# Fitting a helical minibinder to a nonpolar patch on alanine--tRNA ligase

A surface made largely of aromatic and aliphatic side chains offers few hydrogen bonds to steer a partner into place, so a binder has to cover it without crowding it or leaving gaps. That was the problem at this site on alanine--tRNA ligase from the Patescibacteria group. All structures and binding outcomes here were computed, not measured.

The target sequence, possibly a single domain of the enzyme: MAFKCFSFENNIIRVNGIEIFKIYETYGLTPEIAQEVMTGWGLRFDDETMKECREEMKKHQELSRSVATGMFKGGLADKGAETTKLHTATHLLHQALRMILGNHVSQKGSNITVERLRFDFSHPTKLTPEELKKVEDMVNVQIKKNLPVTVEEMDKDDAVKSGALGFFVQKYGSRVKVYSISHFSKEICGGPHIRFTGELGHFTIIKEESAASGIRRIYAHLQ

The starting minibinder, 65 residues long: HLTRRERRIHAIIHLLQSLKMFTLMEKQKAIDAPDDPGKADRIAEIDQQIRNAERYMRGYRRMLQ

Folding the sequences together gives this model.
């Protein structure tokens, strides 16, 4: 049965964390990115789903350790690398939008596929070609600087006080991970991210459109 | 031979296929359930979920072309 990933409760489809680990293992789609994608489909991907995934990952690590002591196999290809790159690019885009348009910019949604990122944010008007170019150039400048990406765990209240950005902060526990891209960007995020911005390649804005009244939507990809 | 990008798109399509099959089974269970005042609405919501999965799959399949 191909349906082990899902369960049905109160007319809502819930995601099974054990199967999410298997997809990560096979295709490199990280649990955090899977959560963003599947919640965008209207599925329930809650804390229990993530707990199930972490428990299965721990169990698998024990088995992998046993196999590794017996023989070496070629590593899995860089599974999830493209979606991981797009996740870090989203942080660069978010801060670039705030720097060009103003601090009223805040994330209202995000969706990442293997092909592109989609970023929804608060802004009252369509962006001009000049504004889009400035945002795109600013992101690419940060990429070319090959900035380090670091992570720090801290209390959620401390993260907010430190100026870290965050989307759906209420869904996080009391301890959060804060990802910093050098001095350019600081955000609360479940991860994972690349280690250096130079790994992203080249950032291109595909289009900008309305998502709702007062909410703009940018599609972008990496080349 | 598939690129890394193509493999990821296929993974997402596989998830959506599995979601659609699962949702079709839940639709049949809802149809077979005893009648109650909310039954028709629950089935309509399930139908919308199936249509959404099909729409998402068409989008991802176009990315492979």
């Amino acid at each position: 049965m191909a349906f082990k990933c899902f369960s049905f409760e109160n007319n809502i489809i819930r995601v099974n964390g054990i199967e999410i680990f298997k997809i990560y293992e096979t295709y490199g789609l990280t649990p955090e990115i899977a959560q963003e994608v599947m919640t965008g489909w209207g599925l329930r991907f809650d804390d229990e789903t993530m707990k199930e995934c972490r428990e299965e990952m721990k169990k698998h690590q024990e088995l992998s350790r046993s196999v590794a002591t017996g023989m070496f196999k070629g590593g899995l290809a860089d599974k999830g690398a493209e979606t991981t790159k797009l996740h870090t690019a989203t942080h660069l885009l978010h801060q670039a939008l705030r720097m060009i348009l103003g601090n009223h910019v805040s994330q209202k949604g995000s969706n990442i596929t293997v092909e592109r990122l989609r970023f929804d944010f608060s802004h009252p008007t369509k962006l001009t070609p000049e504004e889009l170019k400035k945002v795109e150039d600013m992101v690419n400048v940060q990429i070319k600087k090959n900035l380090p990406v670091t992570v720090e765990e801290m209390d959620k209240d401390d993260a907010v006080k430190s100026g870290a950005l965050g989307f759906f902060v209420q869904k996080y526990g009391s301890r959060v991970k804060v990802y910093s891209i050098s001095h350019f960007s600081k955000e609360i995020c479940g991860g994972p991210h690349i280690r250096f911005t130079g790994e992203l390649g080249h950032f291109t804005i595909i289009k900008e459109e309305s998502a709702a009244s007062g909410i703009r939507r940018i599609y972008a990809h990496l080349q | 031979h598939l690129t890394r990008r193509e493999r990821r798109i296929h993974a997402i399509i596989h998830l959506l296929q599995s979601l659609k099959m699962f949702t079709l089974m839940e639709k049949q269970k809802a149809i077979d359930a005893p009648d109650d005042p909310g039954k028709a609405d629950r089935i309509a919501e399930i139908d919308q979920q199936i249509r959404n999965a099909e729409r998402y799959m068409r989008g991802y399949r176009r990315m492979l072309q």

The binder's first helix laid I12, L15 and L16 against target W41, while its L19 and F22 met the strand residues around target F6 and I13. The second helix reached target F8, N11 and W41. Each mutant was made from and compared with the best design up to that point, called the working design.

## 1. F22L

With F22L in place, the binder was predicted to bind worse. The phenylalanine had spanned target F3, F6, S7, F8 and I13, whereas leucine reached only F6 and S7. The binder shifted, and its E45 and I46 lost their contacts with target N11 and F8, respectively. Leucine was probably too small to cover this strand surface.

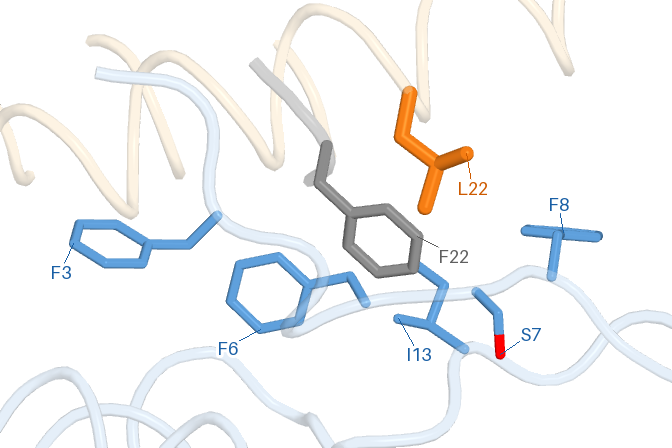
F22L beside target F3, F6, S7, F8 and I13, with the old side chain gray, the new one orange and target residues blue. Dashes in these pictures mark polar contacts in a single prediction; a bond that most other predictions lack is treated as absent in the text.

## 2. F22W

The model said F22W weakened the interface. It found no reliable placement for the binder, so there were no new contacts to inspect. Tryptophan is also aromatic, but its larger, fused rings may not have fitted where phenylalanine sat.

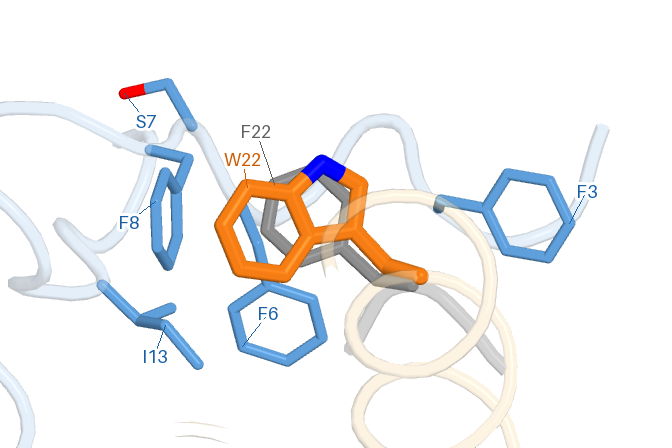
F22W laid onto the earlier pose, with target F3, F6, S7, F8 and I13.

## 3. R4I

R4I was expected to leave the complex about as stable as before. Neither side chain at this early position in the first helix kept hold of the target. The binder moved and its R8 met target I33, without evident benefit, so R4 stayed.

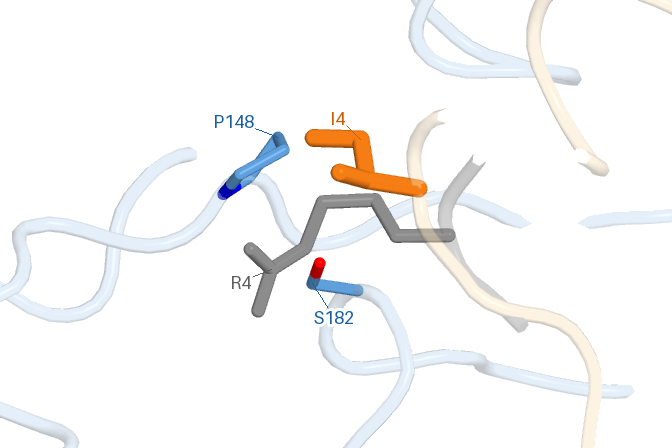
R4I with target P148 and S182, the old binder laid onto the new pose.

## 4. L19M

With L19M, predicted binding was far worse. Leucine had nestled among target F6, I13 and L43, and the mutant could not be placed with confidence. Methionine is similarly nonpolar but unbranched and more flexible, which suggested that leucine's shape mattered here.

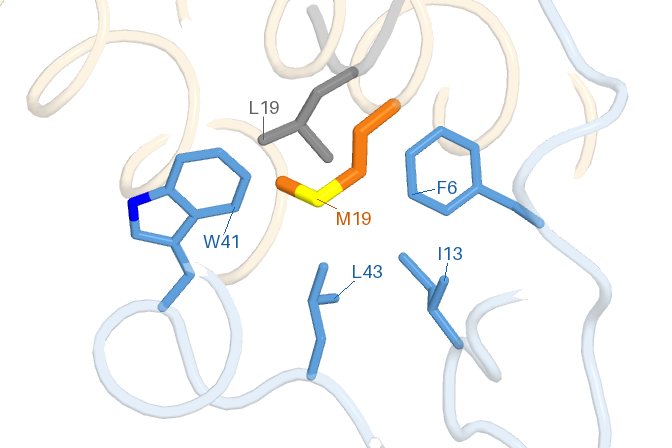
L19M among target F6, I13, W41 and L43.

## 5. F22M

In the model, F22M weakened the interface. Methionine kept target F8 and I13 but gave up F3, F6 and S7, and the shifted binder lost second-helix contacts with target F8 and N11. Like leucine, it apparently covered only part of what the flat ring had covered.

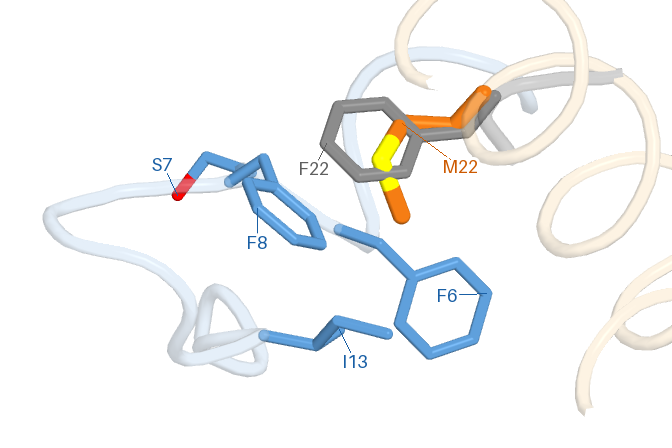
F22M with target F6, S7, F8 and I13, the old binder superposed on the new pose.

## 6. L19Y, M21I and M63R

Together, L19Y, M21I and M63R were expected to weaken the complex greatly. Binder M21 had rested on target F3, while M63 had no lasting contact, and the mutant gave no trustworthy pose. Putting a bulky, hydroxyl-bearing ring into L19's nonpolar seat was a plausible cause, but the three effects could not be separated.

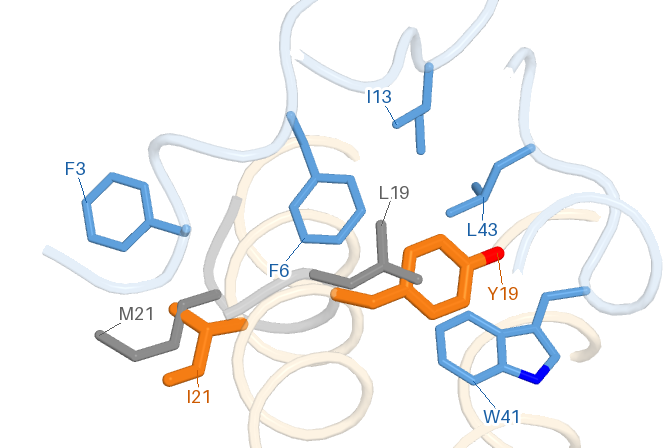
L19Y and M21I with target F3, F6, I13, W41 and L43.

## 7. L15F

Carrying L15F, the binder was predicted to bind less well. Leucine had fitted between I23, M38 and W41 on the target's helices. A rigid ring may have crowded that space, although no dependable pose emerged to show it. The starting sequence remained the working design.

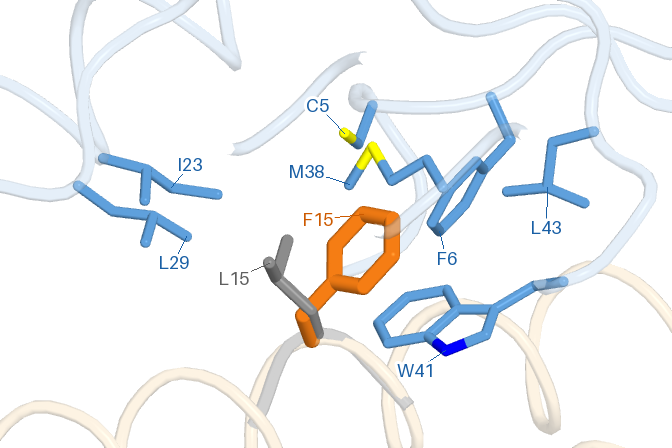
L15F laid onto the earlier pose, amid target residues including I23, M38 and W41.

## 8. I12F

The model said I12F greatly strengthened the interface. Phenylalanine kept isoleucine's contacts with target L29 and W41 and also reached V37. On the second helix, binder Y60 now lay against target W41 and hydrogen-bonded to it, while binder L15 lost target M38. The ring probably filled nonpolar space that isoleucine had left open. I12F was carried forward into the working design.

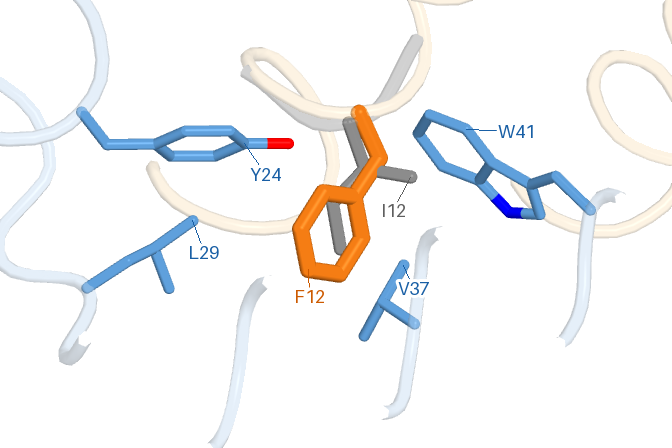
I12F with target Y24, L29, V37 and W41, the old binder laid onto the new pose.

## 9. R8I

R8I was expected to weaken the complex. Arginine, on the first helix, had leaned on target L29, but after a shift in pose isoleucine only grazed Y27 and L29. Arginine has a long hydrocarbon stem beneath its charge, and the shorter side chain may have lacked the reach in this arrangement.

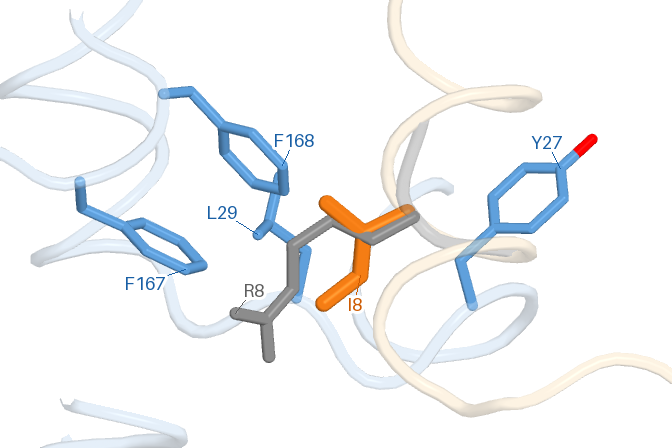
R8I with target Y27, L29, F167 and F168, the old binder superposed on the new pose.

## 10. R8D, F22L and R42K

With R8D, F22L and R42K in place, computed binding was far worse. Aspartate hardly reached target L29, leucine again gave up target F8 and I13, and lysine stayed against target N11 without the backbone hydrogen bond that R42 had made. Binder M21 and T23 also lost their contacts. F22L had been unfavorable alone, so it probably contributed, though its share was unknown.

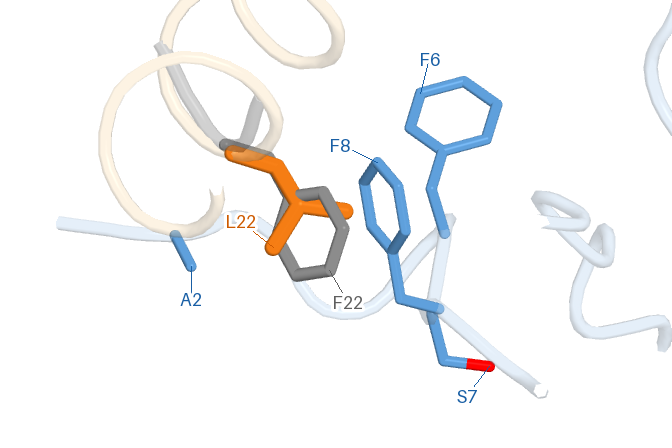
F22L with target A2, F6, S7 and F8, the old binder laid onto the new pose.

## 11. Y60T

According to the model, Y60T weakened the interface severely. Tyrosine had given target W41 both a ring to lie against and a hydrogen bond, while threonine made no persistent contact. Despite its hydroxyl, it was presumably too short to bridge from the second helix. Binder L15 regained target M38, which did not compensate.

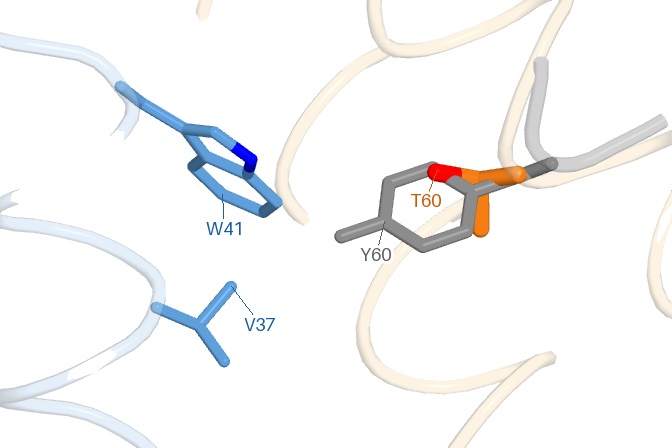
Y60T beside target V37 and W41.

## 12. R8I, S18G and E45Q

R8I, S18G and E45Q together were expected to strengthen the complex. Isoleucine took over arginine's contact with target L29. Serine had rested on target A2, whereas glycine only skimmed A2, F3 and F6, and glutamine dropped E45's hydrogen bond to target N11.

The binder resettled, bringing its A11 onto target L29 and its H14 onto target A2 and Y27. It lost T23's contact and the hydrogen bonds from R42 and Y60. Since R8I alone had been unfavorable, one or both companions evidently mattered, perhaps because removing the serine side chain let the helix sit closer. All three changes entered the working design.

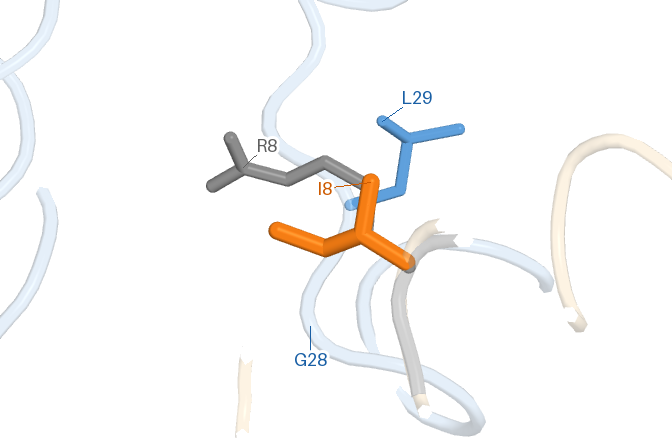
R8I with target G28 and L29, the old binder superposed on the new pose.

## 13. I46L

With I46L, the binder was predicted to bind far worse. Isoleucine, on the second helix, no longer had a stable contact, and leucine reached target F8. The binder shifted, gaining contacts with target I13 and G40 but losing those of its H14 and the one between its A11 and target L29. The local gain seemed to come at the expense of the first helix's seating.

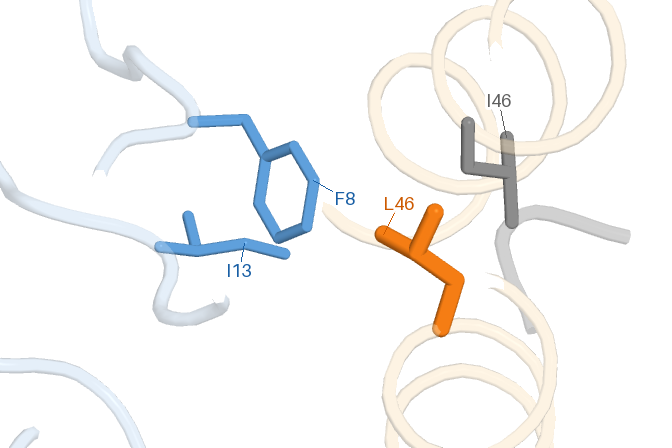
I46L beside target F8 and I13.

## 14. D36F

The model said D36F left the interface about as strong as before. The pose moved, but neither aspartate nor phenylalanine in this binder loop engaged the target. The added ring apparently had nothing to cover, and it was not kept.

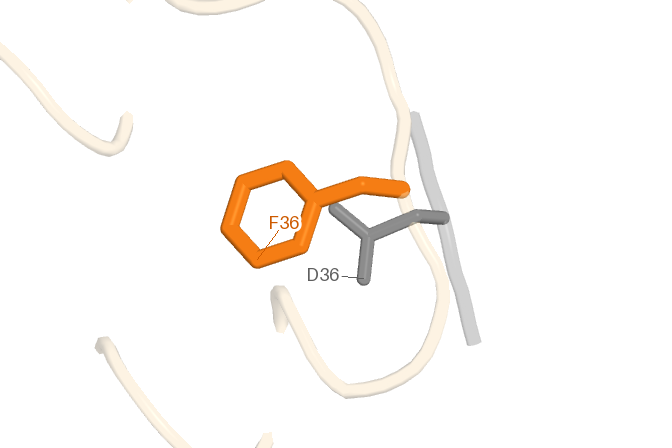
D36F, the old binder laid onto the new pose, with no target residue near enough to draw.

## 15. L16W

L16W was expected to weaken the complex sharply. Both side chains lay against target W41, so the contacts alone did not explain the drop. The pose shifted, possibly to accommodate the much larger indole.

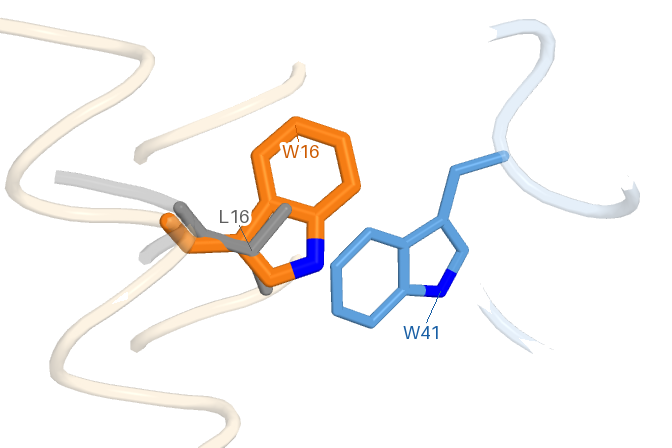
L16W beside target W41.

## 16. Y56R

With Y56R in place, predicted binding improved. Arginine lay against target W41 from the second helix, as tyrosine had. A positive charge near an indole can make a favorable cation–π interaction, though that was only an inference here. The binder shifted and its Y60 left W41, so that contact was evidently dispensable in this pose. Y56R joined the working design.

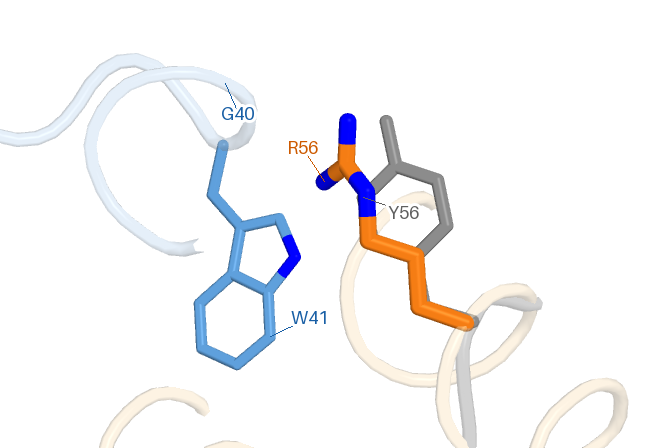
Y56R with target G40 and W41, the old binder superposed on the new pose.

## 17. R4N, R7E and G18M

In the model, R4N, R7E and G18M together weakened the interface. Position 4 stayed unengaged, and glutamate brushed target Y27 and N111 where arginine had brushed Y27. Methionine settled on target A2 and C5, just as binder H14 lost A2 and binder L15 lost C5. It may have displaced its neighbors, but the altered charges could also have contributed.

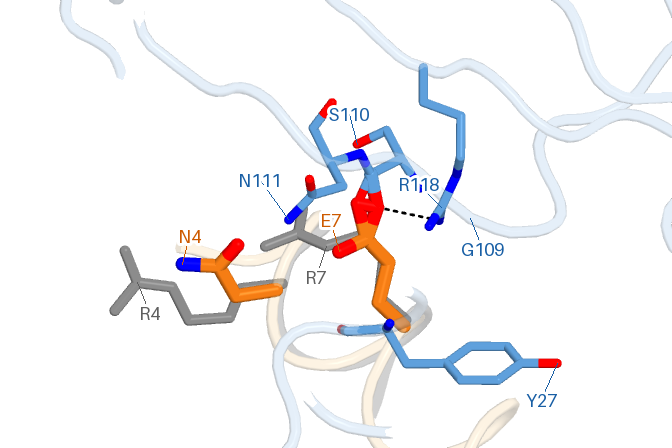
R7E and R4N with target Y27, G109, S110, N111 and R118, the old binder laid onto the new pose.

## 18. R7L

R7L was expected to leave the complex essentially unchanged. Arginine and leucine each made only glancing contact with target Y27, so this first-helix position probably contributed little either way. The change was not kept.

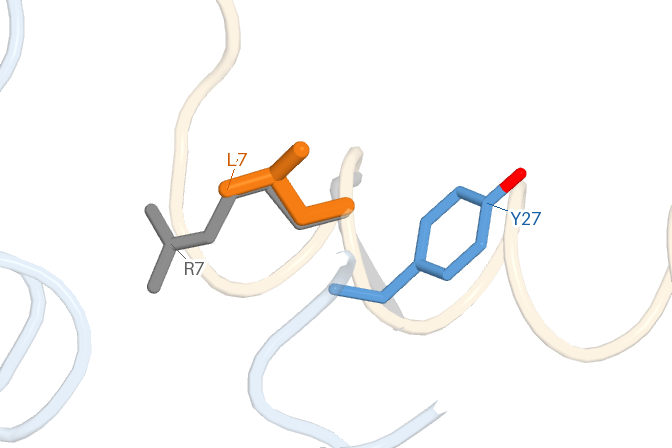
R7L beside target Y27.

## The final design and what this target wants

The best design overall was mutant 16, carrying R8I, I12F, S18G, E45Q and Y56R. It was predicted to bind far better than the start, and its interface was modelled with confidence.

Its sequence: HLTRRERIIHAFIHLLQGLKMFTLMEKQKAIDAPDDPGKADRIAQIDQQIRNAERRMRGYRRMLQ

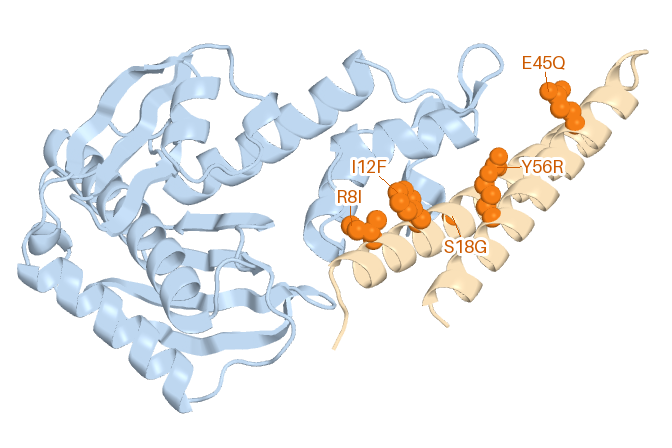
The whole final complex, with the target pale blue, the binder pale orange and side chains that differ from the start as orange spheres.

The predictions favored a first helix whose nonpolar side chains matched the target in shape. Phenylalanine was preferred at binder position 12, against target L29, V37 and W41, and at 22, across target F6, S7, F8 and I13. Between them, leucine did better than the replacements tried at 15, 16 and 19. Binder I8, H10, A11 and H14 covered the region around target Y27 and L29, and binder M21 met target F3. Glycine at 18 was favored only as part of a combination, while arginine at 56, beside target W41, improved on tyrosine as a single change.

The predictions argued against larger rings at binder positions 15, 16 and 22, leucine or methionine at 22, methionine at 19 and leucine at 46. They also disfavored threonine at 60, at least while tyrosine there engaged target W41. Extra hydrophobicity at positions 4, 7 and 36 brought no predicted benefit. Overall, they favored side chains that kept the first helix well seated, so a new contact was best judged together with whatever it displaced.